# Designing a minibinder for a DUF2849 domain

A surface that mixes oily side chains, exposed backbone and charged groups poses a chemical problem: a binder must cover the oily parts while replacing the hydrogen bonds that the polar parts make with water. Here that surface belongs to a DUF2849 domain-containing protein from Hyphomicrobiales, and the binder has 78 residues.

Target sequence: MSKAQPLPAIVIANDLLSGDVIFLGADKWELTHERAAVASDQSAADALLARAKLDFVANRIVDPYLAQVQIAGDGTPVPVHYREKMRTRGPTIRPDLGKQAGL

Starting binder: SSEEKKIIAIILMPIIFGIMDFIQSHFNAHKSYMSNDKRRQYIVLNNSLEKLLDEPPKKEDLEEIMKILKSLKELVAQ

Predicted structure:
């Protein structure tokens, strides 16, 4: 059994059709972590993940999971761990995607 | 050992990332032609690989990394 979910948290997944990293918002999936719904307790986190699992069963998304965030000064949830930070920046962490090897 | 970790980080990791970039470029170019099952398998497997590479891999992880890369290549090659 994994450890208790670190909080606060957001739900991250991949869009099945595009492969894009997506973040569960208040009423839809968002392309930016800035609009992610934040769970401040375990009950809220379970509810968010349950919403995501409905879309997983419906073949809309892949690999939903809770990721710990901290709240920035502007109120934006920012992932704590390096891997999730890289995922919030998507292709922008590789601004020359497909060109990096040419440099 | 400490020297093995340096060799893996300096020599093998750039090669692994280059292969990952090549496979990812092929996936992006062809994903609209892939079945939902193949896209799902690719995404799950690629995410697993990223987790293995979140820290410098140990020598025993290299076989699993290479197996995953082979599977990703086969998925995008149809």
């Amino acid at each position: 059994m994994s450890k208790a979910q670190p909080l606060p948290a957001i739900v991250i997944a991949n869009d099945l059709l595009s492969g894009d990293v997506i973040f569960l918002g208040a009423d839809k999936w968002e392309l930016t972590h800035e609009r992610a719904a934040v769970a401040s307790d375990q009950s809220a986190a379970d509810a968010l993940l349950a919403r995501a699992k409905l879309d997983f069963v419906a073949n809309r998304i892949v690999d939903p999971y809770l990721a710990q965030v901290q709240i920035a000064g502007d109120g934006t949830p920012v992932p704590v761990h390096y891997r999730e930070k890289m995922r919030t920046r998507g292709p922008t962490i590789r601004p020359d995607l497909g060109k990096q090897a040419g440099l | 050992s400490s020297e093995e970790k340096k060799i893996i980080a300096i020599i093998l990791m750039p090669i692994i990332f280059g292969i990952m970039d090549f496979i990812q470029s092929h996936f992006n170019a062809h994903k609209s032609y892939m079945s939902n099952d193949k896209r799902r398998q690719y995404i799950v497997l690629n995410n697993s690989l990223e987790k293995l590479l979140d820290e410098p891999p140990k020598k025993e992880d290299l076989e699993e990394i290479m197996k995953i890369l082979k599977s990703l290549k086969e998925l995008v090659a149809q």

All structures and outcomes here are computed, and none has been tested in the laboratory. Each step replaces binder residues in the reference, the best design so far.

## Step 1

Q: The replacements are I to D at position 43, N to S at 47 and D to Q at 54. In helix 2, I43 packs against target N14, G19 and V62, and N47 hydrogen-bonds to target N14 and D63. Loop residue D54 grazes target Y82 and R83. Is this variant predicted to bind more strongly?

A: No, it is predicted to bind more weakly, with no reliable placement. Burying a charge at 43 may be costly, but the effects cannot be separated.

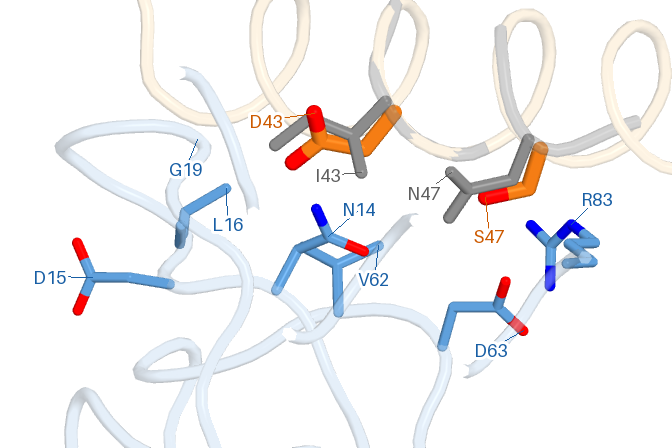
I43D and N47S, overlaid on the reference pose near target N14, V62 and D63, with old side chains gray, new ones orange and target residues blue. These views use one predicted model apiece and draw its polar contacts as dashes; the discussion ignores those that don't recur across predictions.

## Step 2

Q: Can I to S at position 43 alone, changing the side chain against target N14, G19 and V62, be regarded as beneficial?

A: No, it is predicted to be detrimental, and the pose is uncertain. Small, polar serine probably leaves isoleucine's space unfilled.

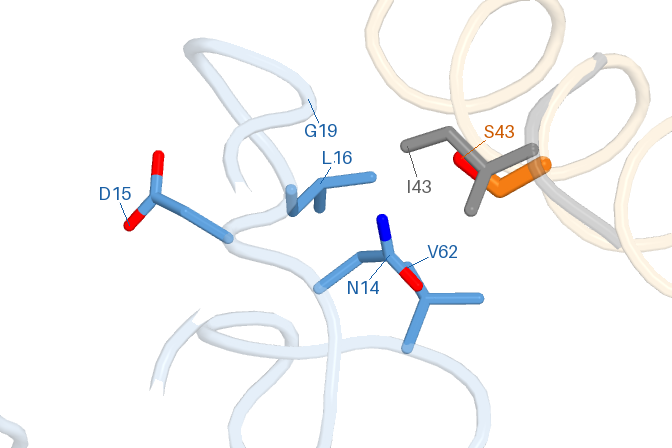
I43S, overlaid on the reference pose near target N14, G19 and V62.

## Step 3

Q: In helix 2, R39 hydrogen-bonds to the backbone of target L16 and rests on L17. Does R to L at position 39 weaken the interaction?

A: Yes, the prediction is weaker, without a dependable pose. Leucine might seem to suit these oily neighbours, but its side chain cannot donate the hydrogen bond.

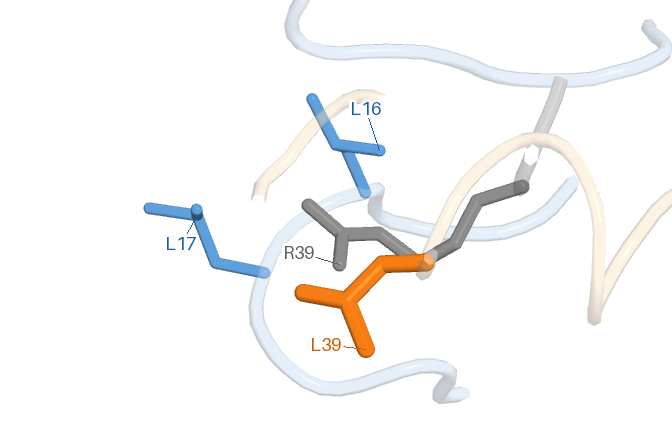
R39L beside target L16 and L17.

## Step 4

Q: R40 packs on target F56 and V62 and hydrogen-bonds to N59, while N47 bonds to target N14 and D63. How do R to L at position 40 and N to Y at 47 affect the favourability of binding?

A: Predicted favourability falls, and no clear pose emerges. Lost hydrogen bonds or tyrosine's bulk could be responsible.

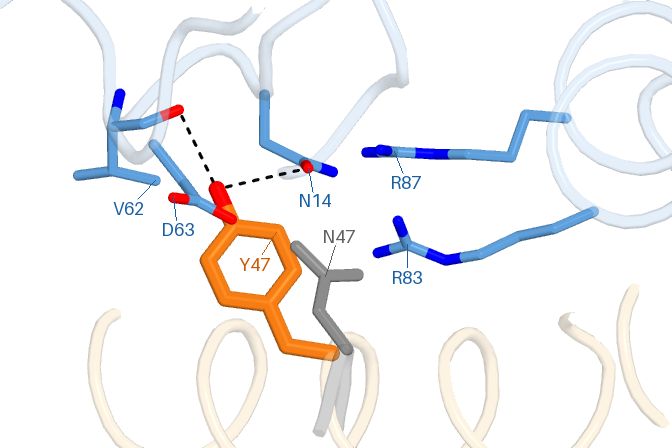
N47Y near target N14, D63 and R83.

## Step 5

Q: G18 in helix 1 has no steady partner, and D54 brushes target Y82 and R83. Do G to Y at position 18 and D to E at 54 give stronger predicted binding?

A: Yes, it appears stronger, and this variant becomes the reference. E54 packs on target R83, though near the like charge of E84; Y18 makes no steady contact. Glutamate's reach may help, as may replacing a flexible glycine within a helix.

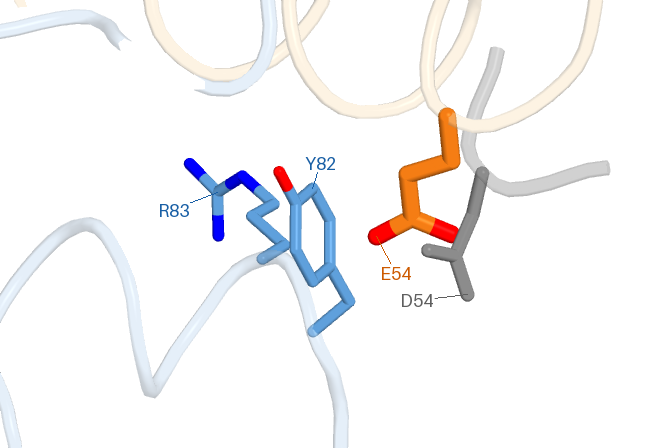
D54E beside target Y82 and R83.

## Step 6

Q: In helix 1, P14 has no lasting target contact and M20 grazes target R94. Are P to G at position 14 and M to P at 20 beneficial?

A: No, they are predicted to be detrimental. Neither new residue holds a contact, and the pose shifts. I43 gains target L16, but F17 leaves target L97, K31 stops packing on S18, and R39 loses its backbone bond. The new proline may distort the helix.

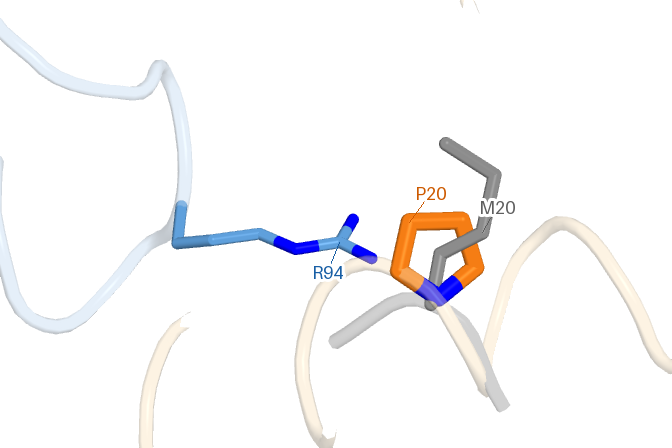
M20P near target R94.

## Step 7

Q: F17 in helix 1 packs on target L97 and Q100; R39 lies against target L16 and L17, bonding to the L16 backbone. Do F to V at position 17 and R to Y at 39 weaken the interaction?

A: Yes, greatly in the prediction, and the placement is unreliable. Valine offers less packing surface and tyrosine lacks arginine's flexibility; either could matter.

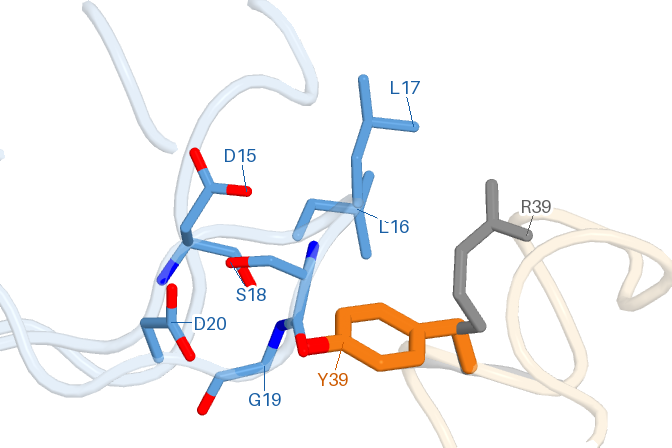
R39Y, overlaid on the reference pose near target L16, L17 and S18.

## Step 8

Q: K31 in helix 1 packs on target S18 and hydrogen-bonds to its backbone. What does K to N at position 31 do to the favourability of binding?

A: The computed favourability drops sharply, leaving no trustworthy pose. Asparagine can donate hydrogen bonds, but is uncharged and probably too short here.

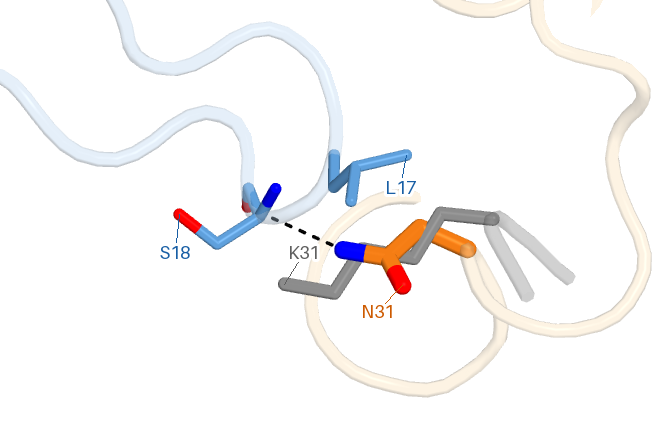
K31N beside target L17 and S18.

## Step 9

Q: The replacements are F to M at position 17, K to M at 31 and E to R at 50. F17 touches target L97 and Q100, K31 bonds to S18, and E50 in helix 2 forms a salt bridge with target R83. Is stronger binding predicted?

A: No, it appears far weaker, and the pose is unresolved. Plausible costs include the lost ring, the lost hydrogen-bond donor and a positive charge facing target R83.

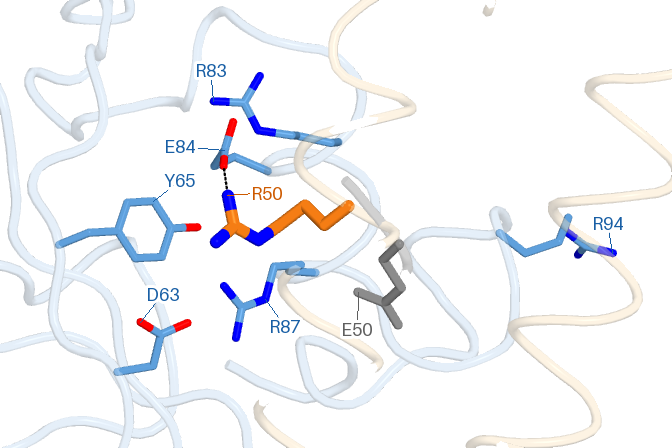
E50R near target R83, E84 and R87.

## Step 10

Q: I43 sits against target N14, G19 and V62. Is I to L at position 43 beneficial?

A: No, it is predicted to be detrimental, with no secure placement. These side chains are isomers, so the position of the branch probably matters.

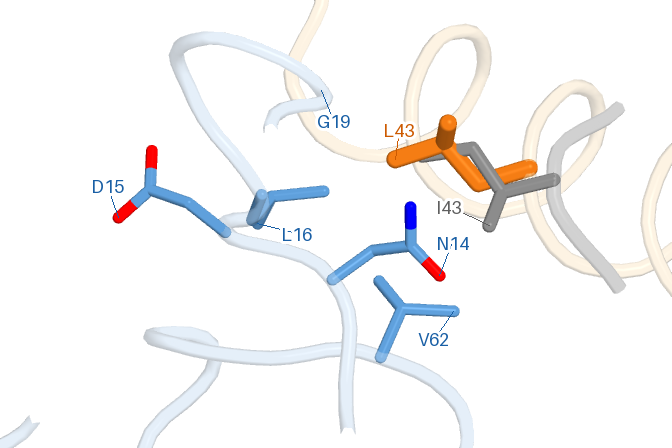
I43L beside target N14, G19 and V62.

## Step 11

Q: M13 in helix 1 skims target Q100, while P14 and Q41 have no steady partners. Do M to R at position 13, P to E at 14 and Q to E at 41 weaken the interaction?

A: No, the modelled interaction tightens, making this the reference. R13 packs on target Y82; neither glutamate holds a contact. The pose shifts: F17 trades target L97 for I93, I43 gains L16, and R40 leaves F56. Arginine against an aromatic ring may help, as may removing a helix proline, but neither is isolated.

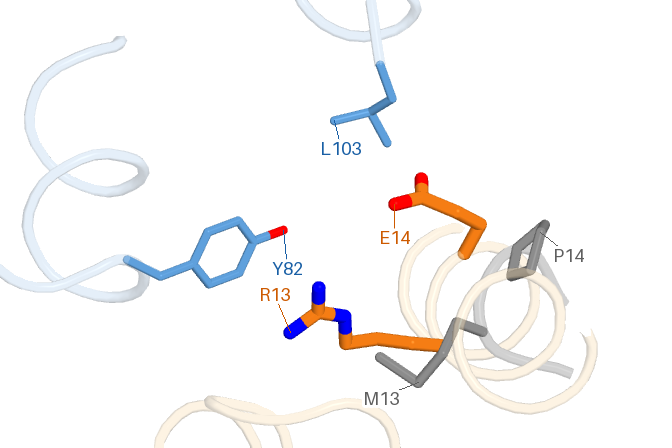
M13R and P14E near target Y82 and L103, with the old binder overlaid on the new pose.

## Step 12

Q: E14 has no steady contact, R39 packs on target L16 and L17, and I43 on target N14, L16, G19 and V62. How do E to V at position 14, R to L at 39 and I to H at 43 affect favourability?

A: It is predicted to fall steeply, with no credible pose. This agrees with earlier losses at 39 and 43, without singling out either.

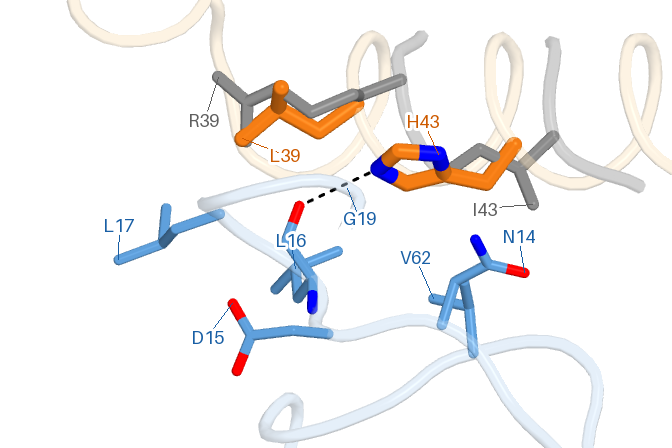
I43H and R39L near target L16, L17 and V62.

## Step 13

Q: I43 now touches target L16 as well as N14, G19 and V62. In this setting, is I to L at position 43 predicted to strengthen binding?

A: No, it again appears weaker. L43 keeps target N14, G19 and V62 but misses L16, and binder D21 loses target R94. Isoleucine's shape seems the better fit.

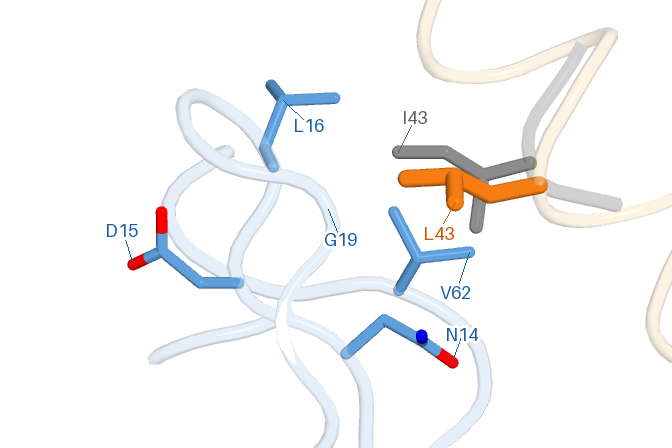
I43L among target N14, L16, G19 and V62.

## Step 14

Q: R13 rests on target Y82, F17 on I93, and K31 bonds to the S18 backbone. Are R to F at position 13, F to M at 17 and K to R at 31 beneficial?

A: No, they are predicted to be highly detrimental, and the pose is in doubt. Keeping a positive charge at 31 does not preserve this combination; the cause remains open.

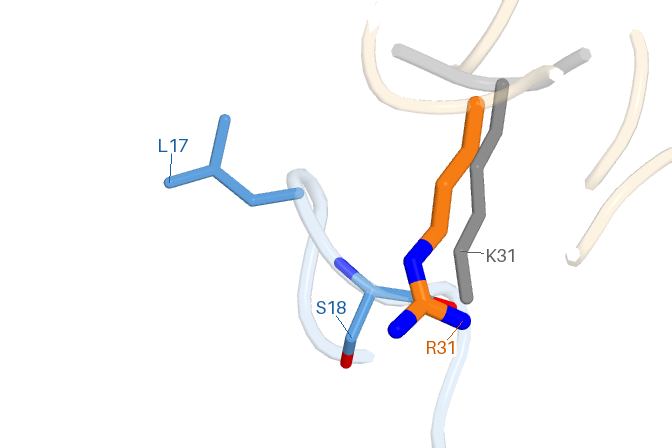
K31R beside target L17 and S18.

## Step 15

Q: F17 packs on target I93. Does F to Y at position 17 weaken the interaction?

A: No, the predicted interaction tightens greatly, and this becomes the reference. Y17 packs on target Y82 and M86. Binder F27 gains target G19, while E54 packs on H81 and bonds to the Y82 backbone. The added hydroxyl may favor a new seat for the ring, though it shows no hydrogen bond to the target itself.

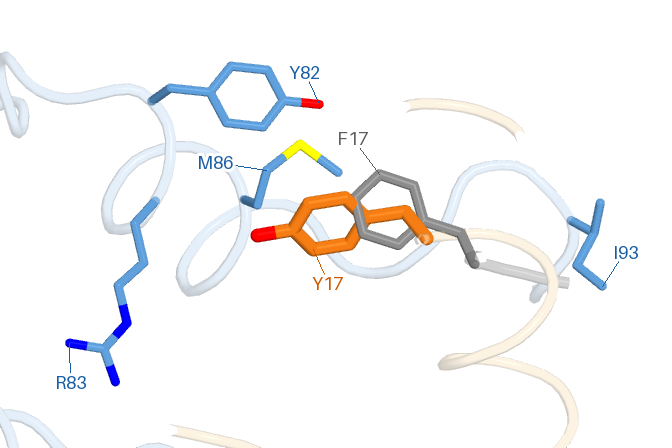
F17Y near target Y82, M86 and I93.

## Step 16

Q: D21 in helix 1 packs on target P91 and I93; E50 forms salt bridges with target R83 and R87. How do D to T at position 21 and E to Q at 50 affect favourability?

A: The predicted favourability goes down. T21 has no steady contact. Q50 still packs on target R83 and hydrogen-bonds to R87, but cannot form salt bridges. Either loss could contribute.

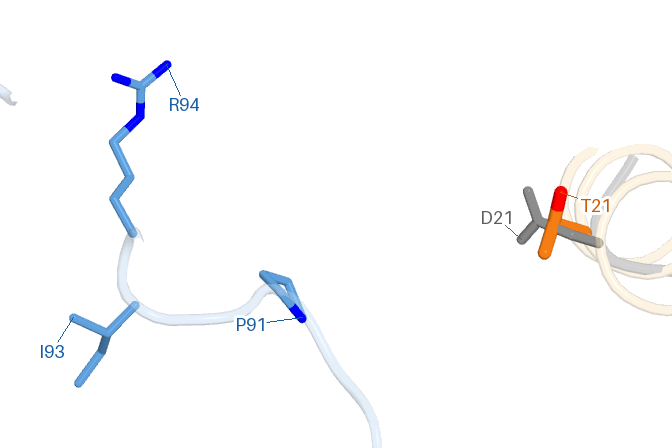
D21T near target P91, I93 and R94.

## Step 17

Q: The replacements are D to V at position 21, R to L at 40 and E to V at 54. D21 touches target P91 and I93, and R40 touches V62 and bonds to N59. E54 bonds to target H81 and the backbone of Y82 and R83. Is stronger binding predicted?

A: No, it appears far weaker. V21 packs on target P91 and T92, L40 on L16 and V62, and V54 on R83. Elsewhere, Q24 gains target P91, R39 switches its backbone bond from L16 to L17, Y18 leaves I93, and N47 loses D63. The new packing probably cannot repay the lost hydrogen bonds.

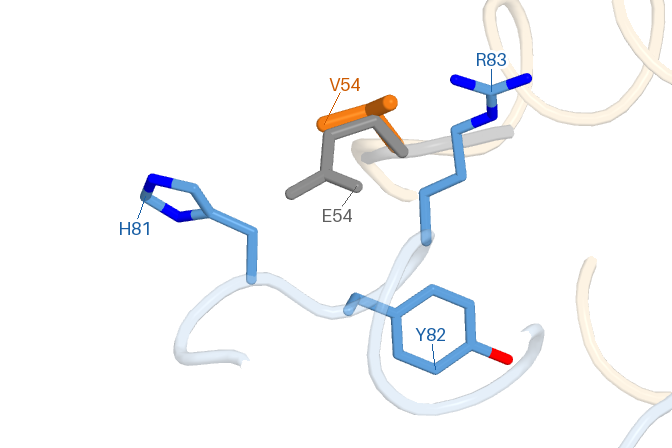
E54V beside target H81, Y82 and R83.

## What this target wants

The design from step 15 is best overall, with a confidently modelled interface and far stronger predicted binding than the start. It carries the replacements from steps 5, 11 and 15.

Final binder: SSEEKKIIAIILREIIYYIMDFIQSHFNAHKSYMSNDKRREYIVLNNSLEKLLEEPPKKEDLEEIMKILKSLKELVAQ

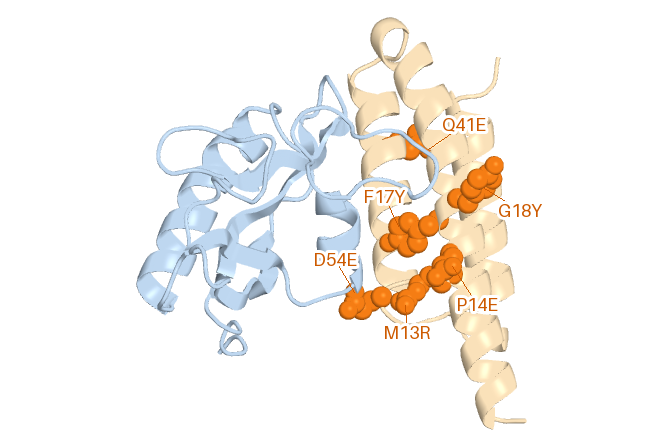
The final complex, with the target pale blue, the binder pale orange and side chains that differ from the start as orange spheres.

Single replacements give the clearest lessons. The predictions favor tyrosine at 17 against target Y82 and M86, and isoleucine at 43 against target N14, G19 and V62. They also favor long, positive donors for the target's loop backbone: K31 for S18 and R39 for L16.

Grouped replacements offer more tentative support for R13 on target Y82, D21 by P91 and I93, R40 bonding to N59, and N47 bonding to N14, D63 and R87. The same holds for glutamates at 50, facing target R83 and R87, and at 54, reaching H81 and the neighbouring backbone.

The predictions argue against reshaping I43, shortening K31, removing the negative charge at 50, adding proline within helix 1, or trading hydrogen-bonding side chains for purely oily ones.